The target is a DUF2141 domain-containing protein.

Target sequence: MKNKLIYLLASPLILLCSELSAQSSLTVNLNNLKTDTGFVEIGLFNKAKGFLKENHHFRKKRVKVTKKKMSYTFTDIPNGDYAIAVYHDENANGITDKNFWGIPQERYGFSNNFRPKLSAPTFEQVKFFIKGDEDIYISLI

Starting nanobody, numbered sequentially along its chain like the target: QLQLVESGGGLVQAGGSMRLSCAASRNIGLYLMGWHRQAPGKQRELVAKIFLWIERYADSVKGRFTISRDNTKNTVYLQMNSLKVEDTAVYYCAATNPETGEEYWGQGTQVTVSS

Here is the predicted structure of the unmutated complex.
């Protein structure tokens, strides 16, 4: 397979180079938000070291909530392992802690819809692999 | 029953630094942890809170105080720098289960900032 293989090889090579250089899109689809107000904090982590620690995100985004079901897309995501943690900050305007005597529960979630019980999850428990464009779905709890 | 015990308070000169610790009786990795303070004659106010990687601070302490935690030691810290006389208060550690809303409080530690 010479001329045809060369074109096919060039096409896969061009596509491979595009995938390596253009990187992928990751769409995070959230549901079961408690209210349609406040902000969602989305943390995208790419390493076990520093997982769920401040300033150790690969990316992060604070998205205004307008509906109890929403999506956000990260662009230019390299192939590899990732983990996502999400937190719904219903009172985004201050440090008012409604949990002092009132009982608004702030909801959160992790990739793979992992449901931890006593301790925060490890990166390994919630990681997923990205190759190409990807959608993930997280139901907040 | 989650128990919280604060330590590290005391007397410090204005401009100084102090670190408070809050030891928890069990894993706190999924709790909303916070530091509150109550100055004489004032209402208790939230100073800082942390959940997972998310930190929030009262405007009066931003840039001077840092909340952190070590889940392997079940401990939350409040690093207080550039202390002012108005930071004088009893400081309380608090934990909230974000799923149930249950709250747990320490007994407090006195911080006194002298001029």
């Amino acid at each position: 397979m010479k001329n045809k293989l060369i074109y096919l090889l060039a096409s896969p090579l061009i596509l491979l180079c595009s995938e390596l250089s253009a990187q992928s899109s990751l769409t995070v689809n959230l549901n079961n938000l408690k209210t349609d107000t406040g902000f969602v904090e989305i943390g995208l982590f790419n390493k076990a070291k520093g997982f769920l620690k401040e300033n150790h995100h690969f990316r992060k985004k604070r998205v205004k909530v307008t509906k109890k079901k929403m999506s956000y897309t990260f662009t230019d995501i390299p192939n590899g392992d990732y983990a996502i943690a999400v937190y719904h900050d219903e009172n985004a305007n201050g440090i008012t802690d409604k949990n002092f005597w009132g009982i608004p529960q702030e909801r959160y979630g992790f990739s793979n819809n992992f449901r931890p019980k006593l301790s925060a999850p490890t990166f390994e428990q919630v990681k997923f692999f990205i190759k190409g464009d990807e959608d993930i779905y997280i139901s907040l709890i | 029953q989650l128990q919280l015990v604060e330590s590290g308070g005391g007397l410090v000169q204005a401009g100084g630094s102090m670190r408070l610790s809050c030891a928890a009786s069990r894993n706190i990795g999924l709790y909303l942890m916070g530091w509150h303070r109550q100055a004489p004659g004032k209402q208790r106010e939230l100073v800082a809170k942390i959940f997972l990687w998310i930190e929030r601070y009262a405007d009066s302490v931003k840039g001077r105080f840092t909340i952190s935690r070590d889940n392997t030691k079940n401990t939350v810290y409040l690093q207080m720098n550039s202390l002012k006389v108005e930071d004088t208060a009893v400081y309380y550690c608090a934990a909230t289960n974000p799923e149930t809303g249950e709250e747990y409080w320490g007994q407090g530690t006195q911080v006194t900032v002298s001029s």

All structures and binding effects described here are computed predictions rather than measurements.

## Round 1: W53T

Binder Trp53, in CDR2, lies against target Glu41, Gly43, Phe45, Leu52 and Ala85 and hydrogen-bonds to His57. As far as predicted binding goes, W53T is detrimental. The variant cannot be placed reliably; threonine is probably too small to cover this surface.

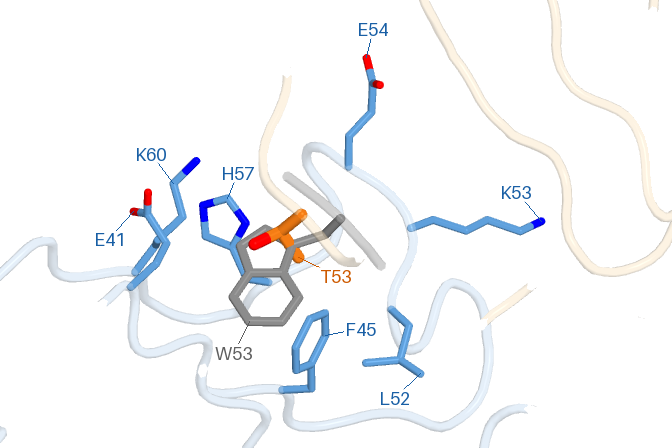
W53T near target Glu41, Phe45 and His57, with the old side chain gray, the new orange and target residues blue. The close-ups each come from a single predicted structure, whose polar contacts are dashed; the discussion ignores those that don't recur across predictions.

## Round 2: T100I

In CDR3, binder Thr100 makes a backbone hydrogen bond to target Gln105. With T100I, modelled binding holds steady. Isoleucine only grazes Gln105, apparently finding little to cover, and the edit is not kept.

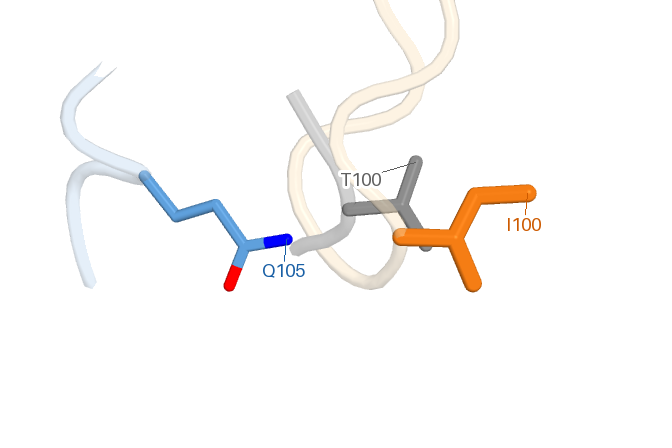
T100I beside target Gln105.

## Round 3: L30E

Binder Leu30, in CDR1, nestles among target Tyr108, Phe110, Pro116, Ser119 and Ala120. The L30E variant is predicted to bind worse. No dependable pose emerges, but burying a carboxylate in this largely nonpolar patch is likely costly.

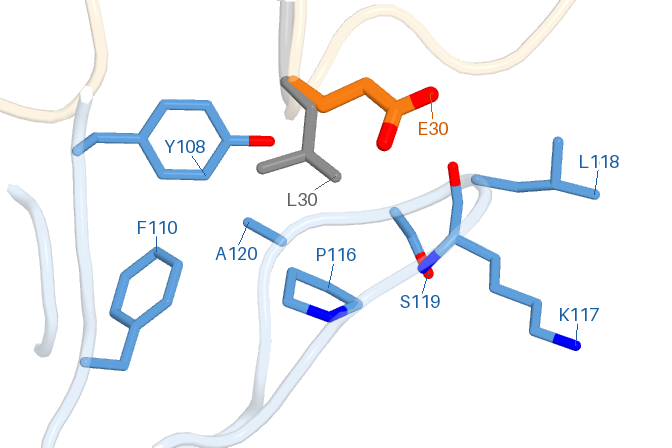
L30E laid onto the baseline pose, near target Tyr108, Phe110 and Pro116.

## Round 4: L30H

L30H replaces the same leucine, beside target Tyr108 and Phe110, with histidine. For predicted binding, the edit is detrimental. The pose is again uncertain; a flat, polar ring seems a poor substitute for an aliphatic side chain.

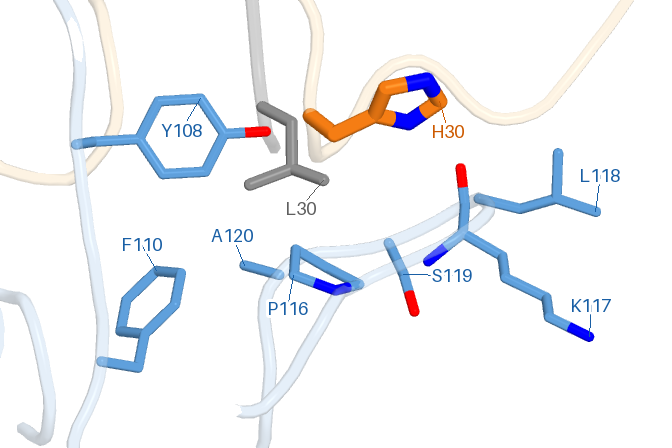
L30H near target Tyr108, Phe110 and Ala120.

## Round 5: E103Y

Binder Glu103, in CDR3, just brushes target Phe100. When E103Y is tried, computed binding stays level. Tyrosine scarcely reaches target Gly102, and added packing elsewhere brings no evident benefit, so glutamate stays.

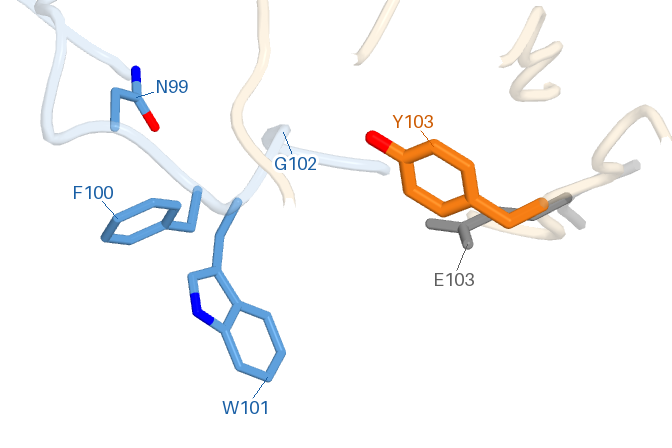
E103Y near target Phe100, Trp101 and Gly102.

## Round 6: L30T/I50W

These edits replace binder Leu30, in its nonpolar patch, and CDR2's Ile50, which skims target Glu54. The L30T/I50W variant is expected to bind worse. It has no reliable pose. Losing leucine is a plausible cause, given rounds 3 and 4, but neither edit is isolated.

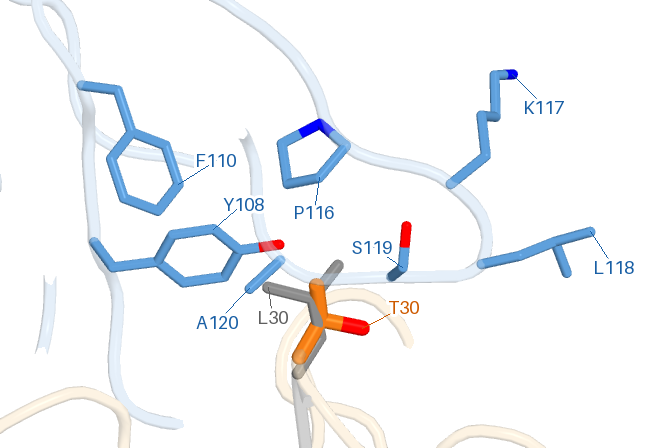
L30T near target Tyr108, Phe110 and Pro116.

## Round 7: L52K

The binder's own Leu52, in CDR2, rests on target Phe110. In terms of modelled binding, L52K is detrimental. The variant's placement is unresolved, though a charged lysine presumably disrupts this hydrophobic contact.

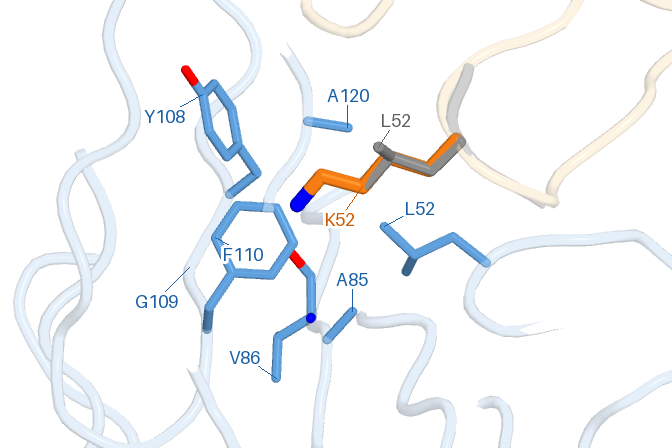
L52K laid onto the baseline pose, near target Ala85, Tyr108 and Phe110.

## Round 8: E103N

E103N shortens and neutralizes binder Glu103, at the edge of target Phe100. Binding holds steady, per the model. Asparagine sits more closely against Phe100, but the contact seems too peripheral to matter and the edit is dropped.

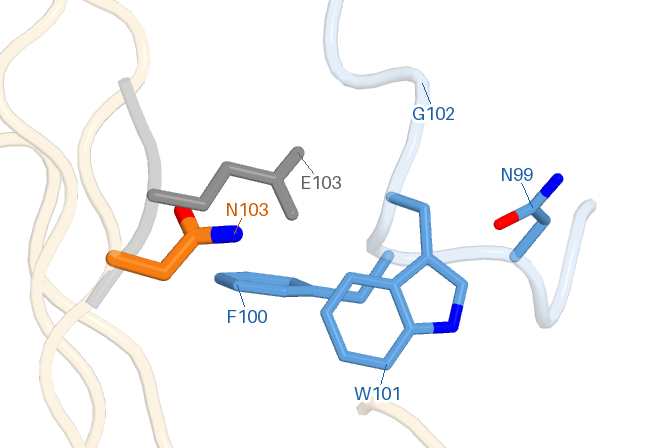
E103N near target Phe100 and Trp101.

## Round 9: T100H

Histidine replaces binder Thr100, whose backbone bonds to target Gln105. The T100H variant is predicted to bind about as well as the baseline. His100 makes no lasting contact and binder Trp53 loses target His57, suggesting that neither interaction is essential. The starting design remains the baseline.

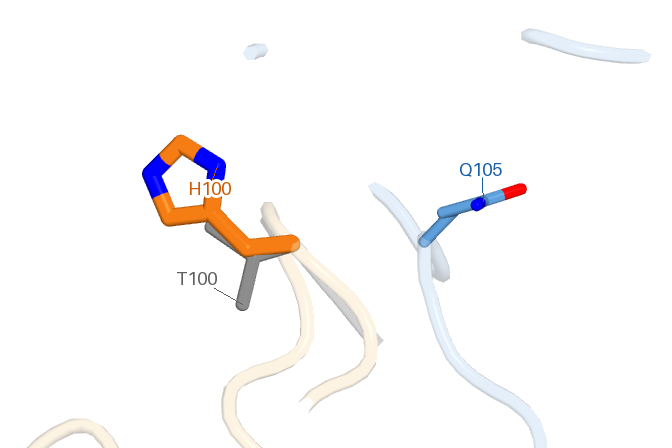
T100H beside target Gln105.

## Round 10: T96R

Binder Thr96, in CDR3, has no consistent contact with the target. As far as predicted binding goes, T96R is beneficial, and it enters the baseline. Arg96 and binder Ala94 now meet target Trp101, although binder Pro98 leaves target Tyr108. Arginine's length probably lets it reach a loop that threonine cannot.

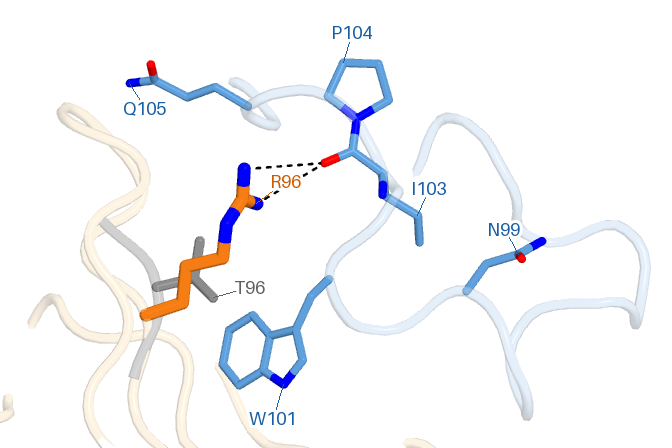
T96R near target Trp101, Ile103 and Pro104.

## Round 11: E99R

Binder Glu99, also in CDR3, hydrogen-bonds through its backbone to target Gln105. With E99R, modelled binding rises, and the edit is kept. Arg99 preserves that bond and leans on target Tyr108. Binder Leu46 and Arg96 gain contacts with target Trp101 and Pro104, respectively, while binder Arg56 loses its salt bridge to target Asp89. The added packing may explain the gain, perhaps helped by a positive charge near target Glu106.

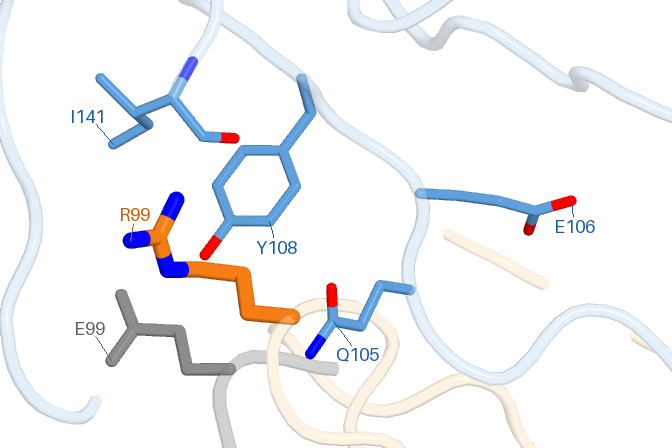
E99R near target Gln105, Glu106 and Tyr108.

## Round 12: E103W

In this baseline, binder Glu103 both touches and hydrogen-bonds to target Trp101. The E103W variant is computed to bind worse. Trp103 only brushes target Ile103, and binder His36, Leu46 and Arg96 all lose target Trp101. The bulky indole likely displaces that ring from its seat.

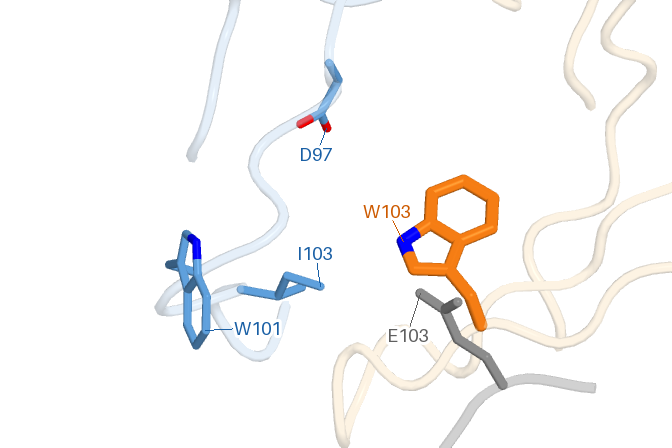
E103W near target Asp97, Trp101 and Ile103.

## Round 13: E55L

Binder Glu55, in CDR2, lies against target Glu54, bringing like charges together. For predicted binding, E55L is beneficial and is carried forward. Leucine keeps the contact without the charge, so relief of repulsion is the likely reason.

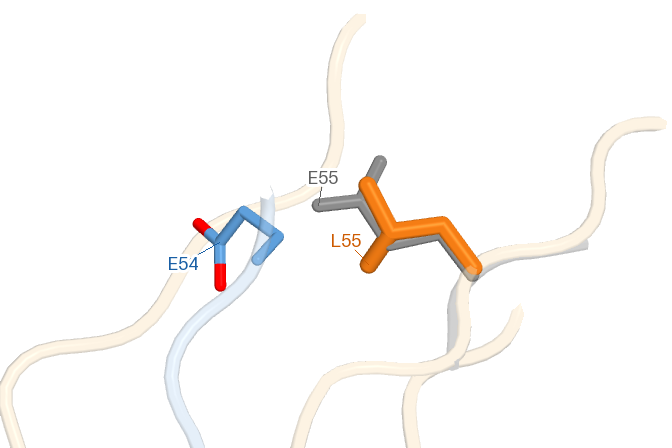
E55L beside target Glu54.

## Round 14: W53Q/E103V

Binder Trp53 now covers target Glu41, Ile42, Gly43, Phe45, Leu52, Lys53 and Ala85, while binder Glu103 touches target Trp101. When W53Q/E103V is tried, modelled binding drops sharply. Gln53 retains only target Phe45, Leu52 and Lys53 and loses a backbone hydrogen bond, and Val103 hardly reaches target Phe100 or Trp101. Losing the aromatic ring may matter, as in round 1, but either edit could contribute.

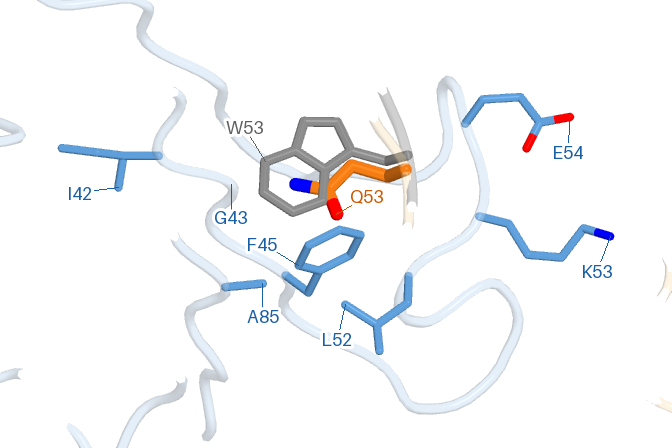
W53Q near target Phe45, Leu52 and Lys53.

## Round 15: W53F/I54S

These edits replace the same Trp53 and neighbouring binder Ile54, which contacts target Glu41 and Tyr87. The W53F/I54S variant is predicted to bind better and becomes the baseline. Phe53 keeps most of tryptophan's packing and the backbone bond to target Leu52, and adds target Lys60. Ser54 still touches Tyr87 and now hydrogen-bonds to Glu41, while binder Lys49 gains a salt bridge to target Asp89. An aromatic ring beside a small polar residue appears to suit these strands, although the edits' contributions cannot be separated.

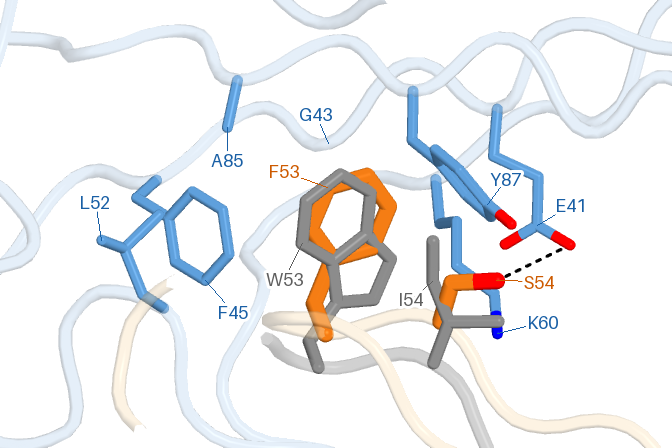
W53F/I54S near target Glu41, Phe45, Lys60 and Tyr87.

## The resulting design

The best design carries W53F/I54S/E55L/T96R/E99R. Its interface is confidently modelled, and it is predicted to bind far better than the start.

Final sequence: QLQLVESGGGLVQAGGSMRLSCAASRNIGLYLMGWHRQAPGKQRELVAKIFLFSLRYADSVKGRFTISRDNTKNTVYLQMNSLKVEDTAVYYCAARNPRTGEEYWGQGTQVTVSS

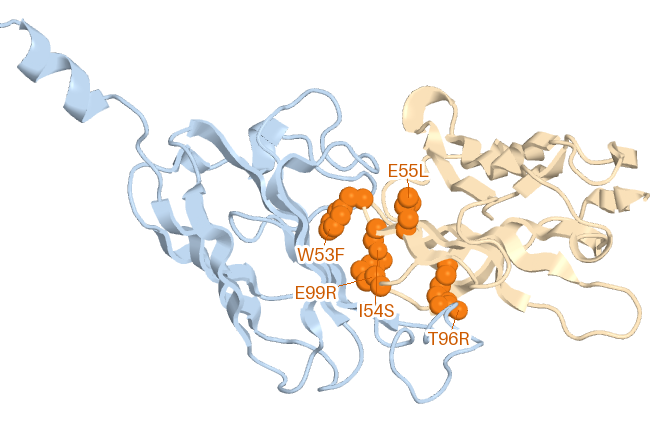
The final complex, with the target pale blue, the binder pale orange and side chains that differ from the start as orange spheres.

Against this target, the predictions favor hydrophobic anchors: leucine at binder position 30 beside target Pro116 and Ala120, leucine at 52 on target Phe110, and an aromatic ring at 53 over target Gly43, Phe45 and Ala85. Alongside Phe53, serine at 54 offers a partner for target Glu41, and position 55 does better with leucine than with an acid facing target Glu54. In CDR3, arginines at 96 and 99 are favored for engaging the target from Trp101 to Tyr108.

Binder position 100 tolerates both replacements tried. The predictions argue against polar or charged residues at 30 and 52, loss of the ring at 53, and tryptophan at 103 once the binder has closed around target Trp101.